# Side chains at the interface of a minibinder and a DUF3127 protein

Our target was a bacterial DUF3127 domain-containing protein, or possibly one domain of it.

Target sequence: MSFEVQGRLHEIFDEVQVSDKFRKREFVLEIPDGSFTQHVKFQLTQDKCGVVDQYKIGDEVKVNFNLSGKPFTKNGTTMYFTNLQAWRIENAGAATGAGKSNPSRAEQPATNSPFLTEEIDNDLPF

The site lay mostly on its strands, where aromatic and other hydrophobic side chains sat among lysines and polar residues. Against it rested a helical minibinder of 64 residues.

Starting binder: SNYANMSPETRELVRLAEEAAREAAKGPAGNDRIFARAVKKYSDGDLIFLIDIVIALLEEKRRQ

Computed backbone of the complex, before any changes:
Amino acid sequence: MSFEVQGRLHEIFDEVQVSDKFRKREFVLEIPDGSFTQHVKFQLTQDKCGVVDQYKIGDEVKVNFNLSGKPFTKNGTTMYFTNLQAWRIENAGAATGAGKSNPSRAEQPATNSPFLTEEIDNDLPF
Amino acid sequence: SNYANMSPETRELVRLAEEAAREAAKGPAGNDRIFARAVKKYSDGDLIFLIDIVIALLEEKRRQ
């Protein structure tokens, strides 16, 4: 089942080469939830591991992902694994981002033109 | 009992995870063979679950 969420890149982990044939990478998205902020971890796999390289911590992005889960029972104990497998990341600063309850009017103080980061500040945050 | 509440596909992933956990004690080369087979048969989402199960099994062994 495919889902979509918008948030701000909070943390990007290093890629892990699990085997010669499989690699994965994790990142955390900061998602506003009323007066609260959620920190949600996503996974990228294989050649998708590189899509996050175009972005930096603090960037506003829209993430398309699959929600999946499996039970695992061992010795009478059941664990539940839930994964958010991202398969697309898009810049949300340039898009209206308005498909949601968020006011898309860019009334926030930052007017946050994505143009600002692309032309004026194309340096990495280090 | 251990497998009673899991689908056949999940049971097979668990068997692969148990094999991978055993091979991890011998070095990384054993896991490559198991993942090479798994990549041909399972989705990337299932491979993430395989990894999760392997880690859970290894953590369980280390507590013992």
């Amino acid at each position: 089942m495919s889902f979509e969420v918008q948030g701000r890149l909070h943390e990007i982990f290093d890629e892990v080469q699990v085997s010669d044939k499989f690699r994965k990478r994790e990142f955390v998205l900061e998602i506003p939830d009323g007066s609260f902020t959620q920190h949600v971890k996503f996974q990228l796999t294989q050649d998708k591991c590189g899509v996050v390289d175009q972005y930096k911590i603090g960037d506003e992005v829209k993430v398309n992902f699959n929600l999946s889960g499996k039970p695992f029972t061992k010795n009478g104990t059941t664990m539940y694994f839930t994964n958010l497998q991202a398969w697309r990341i898009e810049n949300a600063g340039a898009a209206t981002g308005a498909g949601k309850s968020n006011p898309s009017r860019a009334e926030q103080p930052a007017t946050n033109s994505p143009f600002l980061t692309e032309e004026i500040d194309n340096d990495l945050p280090f | 009992s251990n497998y009673a509440n899991m689908s056949p596909e999940t049971r097979e992933l668990v068997r692969l995870a148990e094999e991978a956990a055993r091979e991890a004690a011998k070095g990384p080369a054993g896991n490559d063979r198991i993942f090479a087979r798994a990549v041909k048969k399972y989705s990337d989402g299932d491979l993430i679950f395989l990894i999760d199960i392997v880690i859970a099994l290894l953590e369980e062994k280390r507590r013992q």

All structures and binding effects here were predicted rather than measured, and may be mistaken. Each mutant was compared with the reference, meaning the best design up to that point.

## Around the target's Lys70 and Met79

Glutamate in place of Leu13, in the binder's first helix, was predicted to weaken binding. Leucine had rested against target Lys70, and although glutamate might have paired with that charge, the mutant could not be placed reliably. Perhaps the lysine's hydrocarbon stem mattered more here.

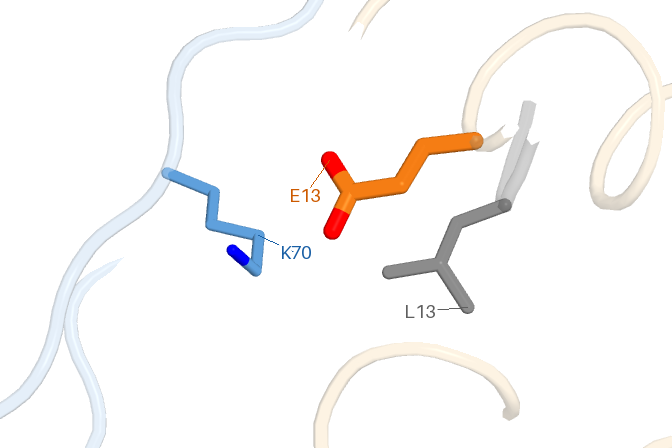
Glutamate (orange) in place of Leu13 (gray), overlaid on the reference pose beside target Lys70 (blue). Only one of the repeated predictions is pictured each time, with dashes for its possible hydrogen bonds; the text counts only contacts that most of the models share.

With phenylalanine in place of Ala56, in the third helix, computed binding went up sharply. Alanine had reached only target Met79, whereas the ring also met Phe72, probably covering hydrophobic surface that a methyl group left open. A few contacts shifted elsewhere, and this mutant became the reference.

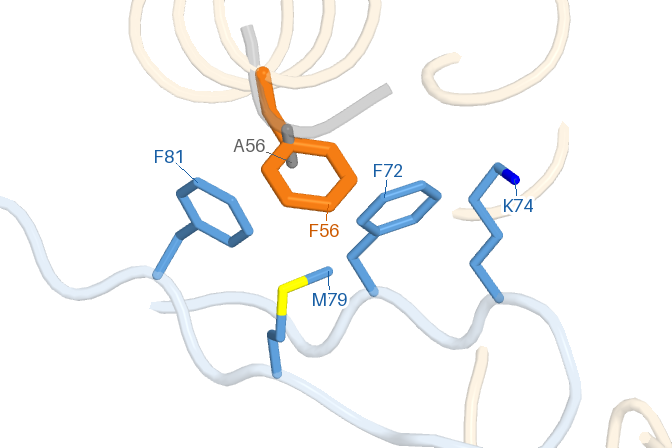
Phenylalanine in place of Ala56, with target Phe72, Lys74, Met79 and Phe81.

## The third helix against the strands

Tyrosine in place of Ile48 was expected to reduce affinity greatly. Isoleucine had nestled among target Lys24, Gln43, Thr45, Asn83 and Gln85. No dependable pose emerged with tyrosine, suggesting that its long, rigid ring did not fit there.

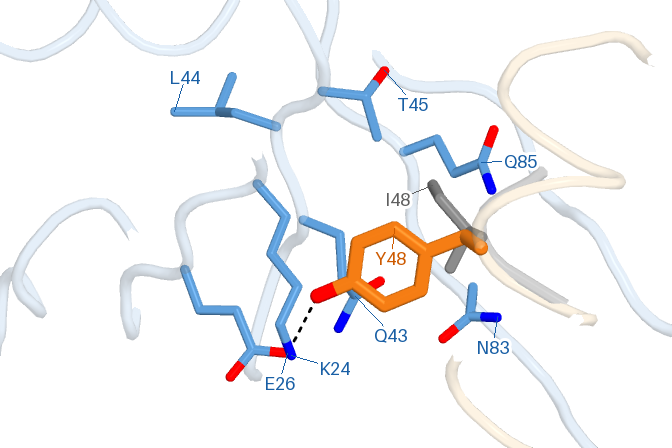
Tyrosine in place of Ile48, with target Lys24, Gln43, Thr45, Asn83 and Gln85.

Glutamate in place of Ile53 was predicted to destabilize the complex severely. The isoleucine had lain against target Phe72 and Phe81, and the mutant's placement was uncertain. Burying a charge against those rings would presumably cost it water with little in return.

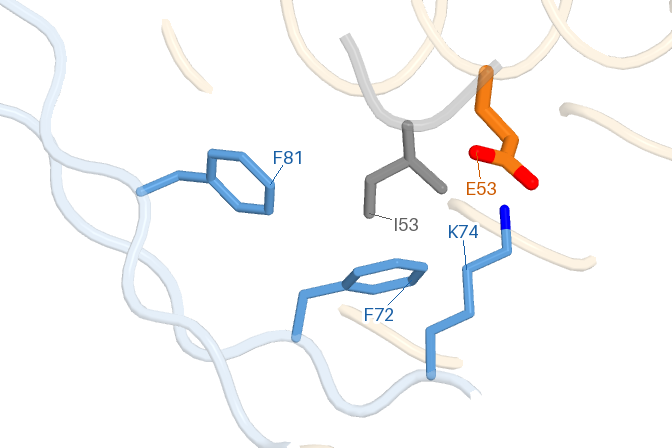
Glutamate in place of Ile53, with target Phe72, Lys74 and Phe81.

The mutant with leucine in place of Ile48 was predicted to bind better, and it became the reference. Leucine kept target Gln43, Thr45, Asn83 and Gln85 but gave up Lys24, while binder Ile51 gained target Phe126 and the second helix's contacts shifted. Moving the branch away from the backbone may have eased the fit, and leucine also generally suits helices.

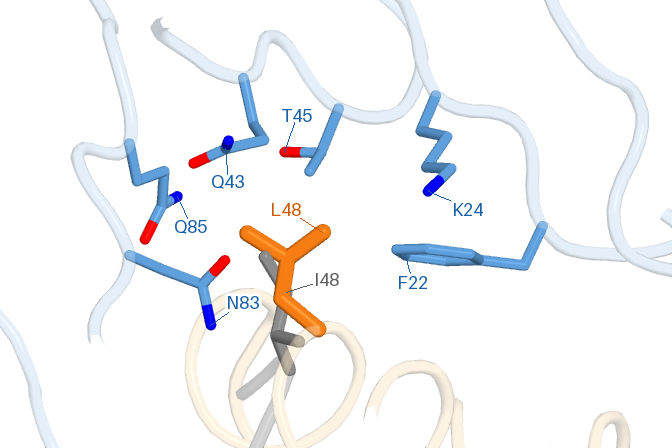
Leucine in place of Ile48, with target Lys24, Gln43, Thr45, Asn83 and Gln85.

## The patches at target Val18, Thr45 and Phe72

Tryptophan in place of Phe35, in the second helix, left computed binding about the same. Both rings touched target Val18 and Ser19, and tryptophan traded Phe126 for Phe22. The exchange seemed an even one, and phenylalanine stayed.

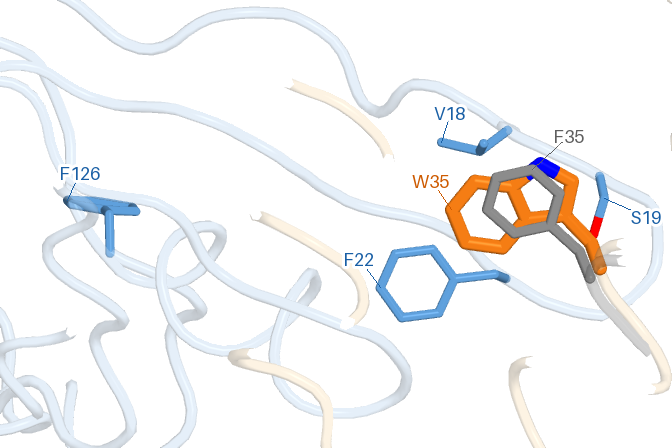
Tryptophan in place of Phe35, with target Val18, Ser19, Phe22 and Phe126.

With valine in place of Leu48, computed binding went down steeply. The shorter side chain held target Gln43 and Asn83 but lost Thr45 and Gln85, and a new contact between binder Ile53 and target Phe81 did not compensate. Together with the tyrosine result, this suggested a narrow size window.

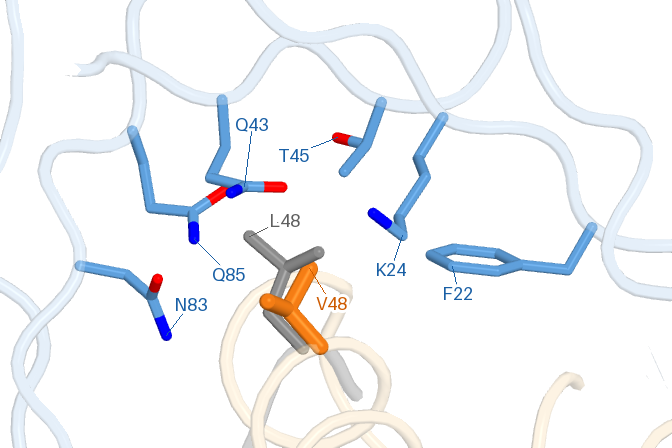
Valine in place of Leu48, with target Gln43, Thr45, Asn83 and Gln85.

Tyrosine in place of Phe56 was expected to make little difference to affinity, and it was not kept. Its ring retained target Phe72 and Met79 and added Phe81, while contacts elsewhere with target Phe126 and Lys74 disappeared. Either aromatic residue appeared able to cover this patch.

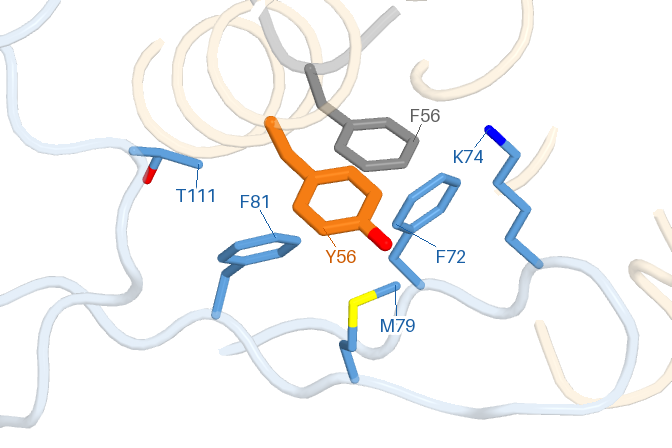
Tyrosine in place of Phe56, with target Phe72, Lys74, Met79 and Phe81.

Proline in place of Phe35 was predicted to weaken binding. The ring's contacts with target Val18, Ser19 and Phe126 vanished, and proline made no lasting ones of its own. Binder Ile55 also lost target Phe126. Lacking a backbone amide hydrogen, proline may have disturbed the second helix as well.

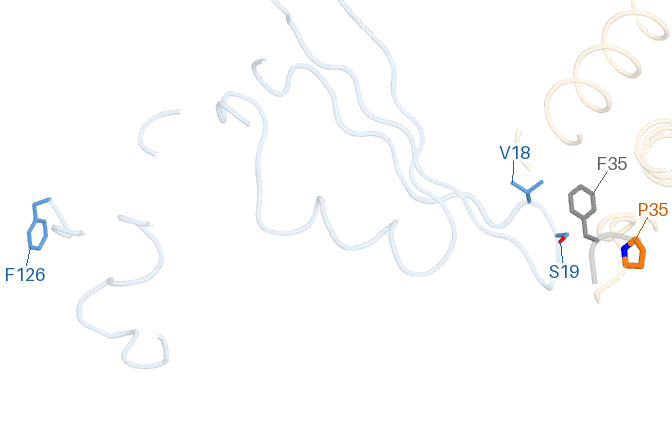
Proline in place of Phe35, with target Val18, Ser19 and Phe126.

## Around the target's Pro71 and its tail

Tryptophan in place of Asn5, in the binder's opening loop, had no clear effect on predicted binding. Asparagine had only grazed target Pro71, Thr73 and Thr78, while tryptophan settled against Pro71 and Thr78. Closer packing from this loop apparently counted for little, and asparagine remained.

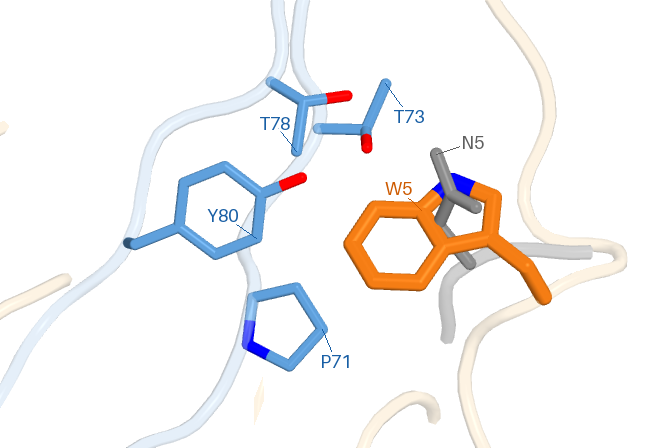
Tryptophan in place of Asn5, with target Pro71, Thr73, Thr78 and Tyr80.

The mutant with proline in place of Glu59 was predicted to bind far worse. Glutamate had sat near the like charge of target Asp121, so removing it might have seemed helpful. But proline made no stable contact, the binder shifted, and its Ile51, Val54 and Ile55 all lost target Phe126. Distortion of the third helix was a likely cause.

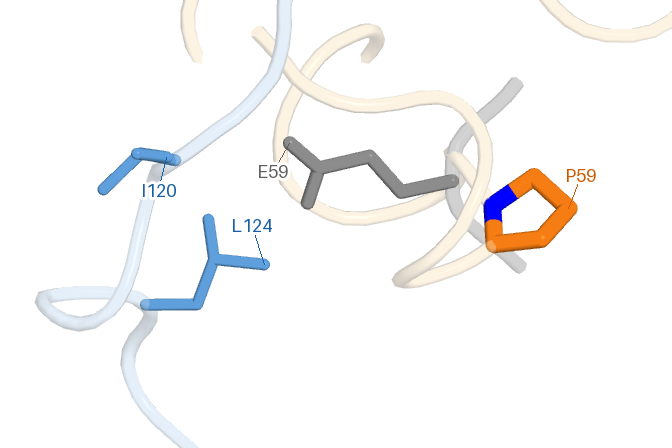
Proline in place of Glu59, with target Ile120 and Leu124.

Tyrosine in place of Val14, in the first helix, was expected to reduce affinity. It preserved valine's contact with target Phe72 and added a hydrogen bond to the backbone of target Pro71. However, binder Met6 lost both those residues, and binder Phe49 lost Phe72. The larger ring seemed to gain its bond at its neighbours' expense.

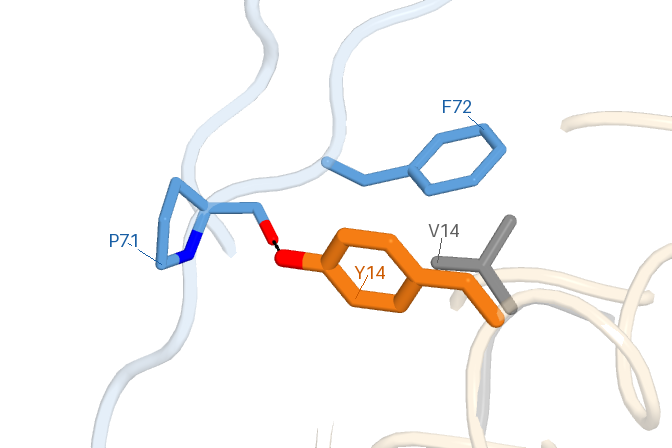
Tyrosine in place of Val14, with target Pro71 and Phe72.

With threonine in place of Asn2, computed binding hardly moved, and the reference stood. Asparagine had brushed target Thr73 and Gly76, and threonine brushed only Thr73. This loop position probably contributed little with either side chain.

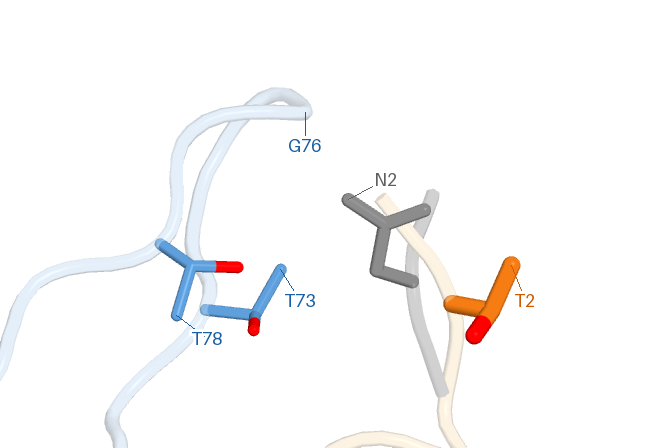
Threonine in place of Asn2, with target Thr73, Gly76 and Thr78.

## The middle of the third helix

Threonine in place of Ile51 was predicted to strengthen binding, and this mutant became the reference. Isoleucine had touched target Val18, Phe22, Lys24 and Phe126, of which threonine kept only Val18. Meanwhile binder Phe35 and Leu48 gained target Phe22 as binder Val39 lost it, and Leu48 also reached target Lys24. The smaller residue may have let its neighbours seat more closely.

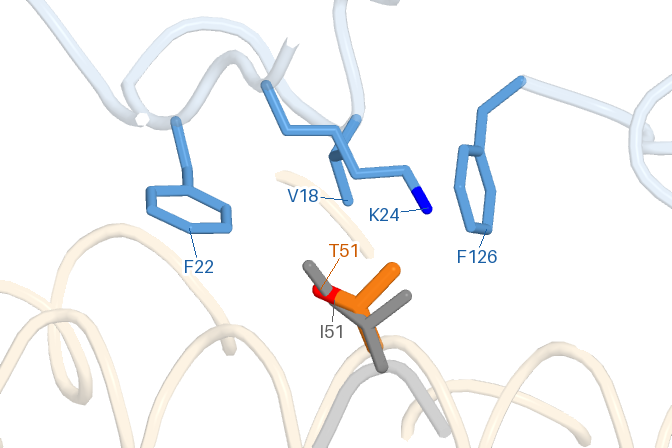
Threonine in place of Ile51, with target Val18, Phe22, Lys24 and Phe126.

Tyrosine in place of Thr51 was predicted to destabilize the complex. It kept target Val18 and added Lys24, so the contacts alone did not explain the decline. Since threonine outperformed both isoleucine and tyrosine, small size was a plausible advantage.

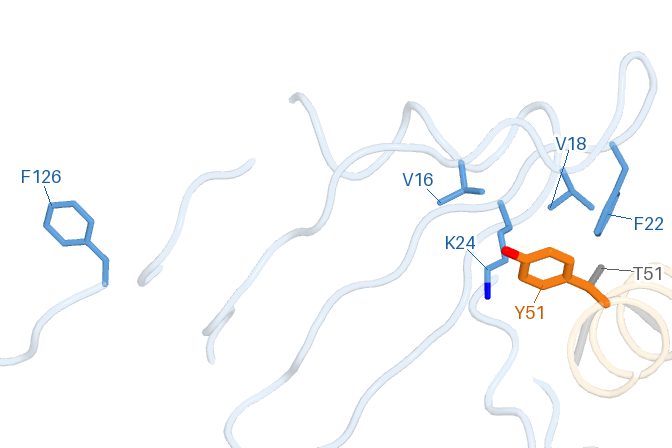
Tyrosine in place of Thr51, with target Val16, Val18, Phe22, Lys24 and Phe126.

The mutant with valine in place of Ile53 was predicted to bind about as well as the reference. Both side chains lay against target Phe72 and Phe81, and isoleucine was retained. Given the glutamate result, hydrophobic character seemed more important here than exact length.

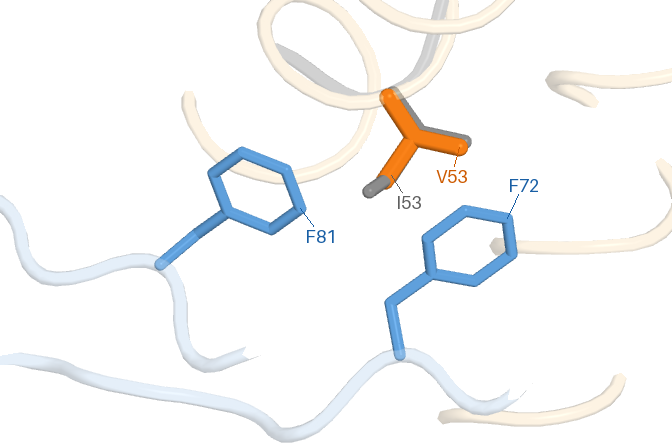
Valine in place of Ile53, with target Phe72 and Phe81.

## The interface as a whole

The best design carried leucine in place of Ile48, threonine in place of Ile51 and phenylalanine in place of Ala56. It was predicted to bind far better than the starting binder.

Final binder: SNYANMSPETRELVRLAEEAAREAAKGPAGNDRIFARAVKKYSDGDLLFLTDIVIFLLEEKRRQ

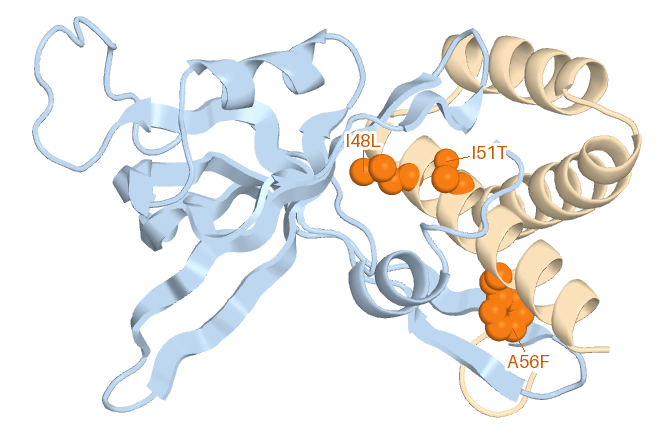
The final complex, with the target in pale blue, the binder in pale orange and the changed side chains as orange spheres.

So what did this target want? The predictions favored a closely fitted, largely hydrophobic face on the binder's third helix. That meant phenylalanine or tyrosine at position 56 over target Phe72 and Met79, and isoleucine or valine at 53 against target Phe72 and Phe81. Leucine did best at 48, with a small threonine nearby at 51, while the second helix was well served by an aromatic ring at 35.

On the first helix, the predictions favored keeping Leu13 and the compact Val14. Binder Phe49 on the aromatic patch and the salt bridge from binder Asp46 to target Lys70 also belonged to the modelled interface, though neither was varied. Changes in the opening loop mattered little. The things to avoid were glutamate at hydrophobic contacts, proline within the helices, tyrosine at 14, 48 or 51, and a side chain as short as valine at 48.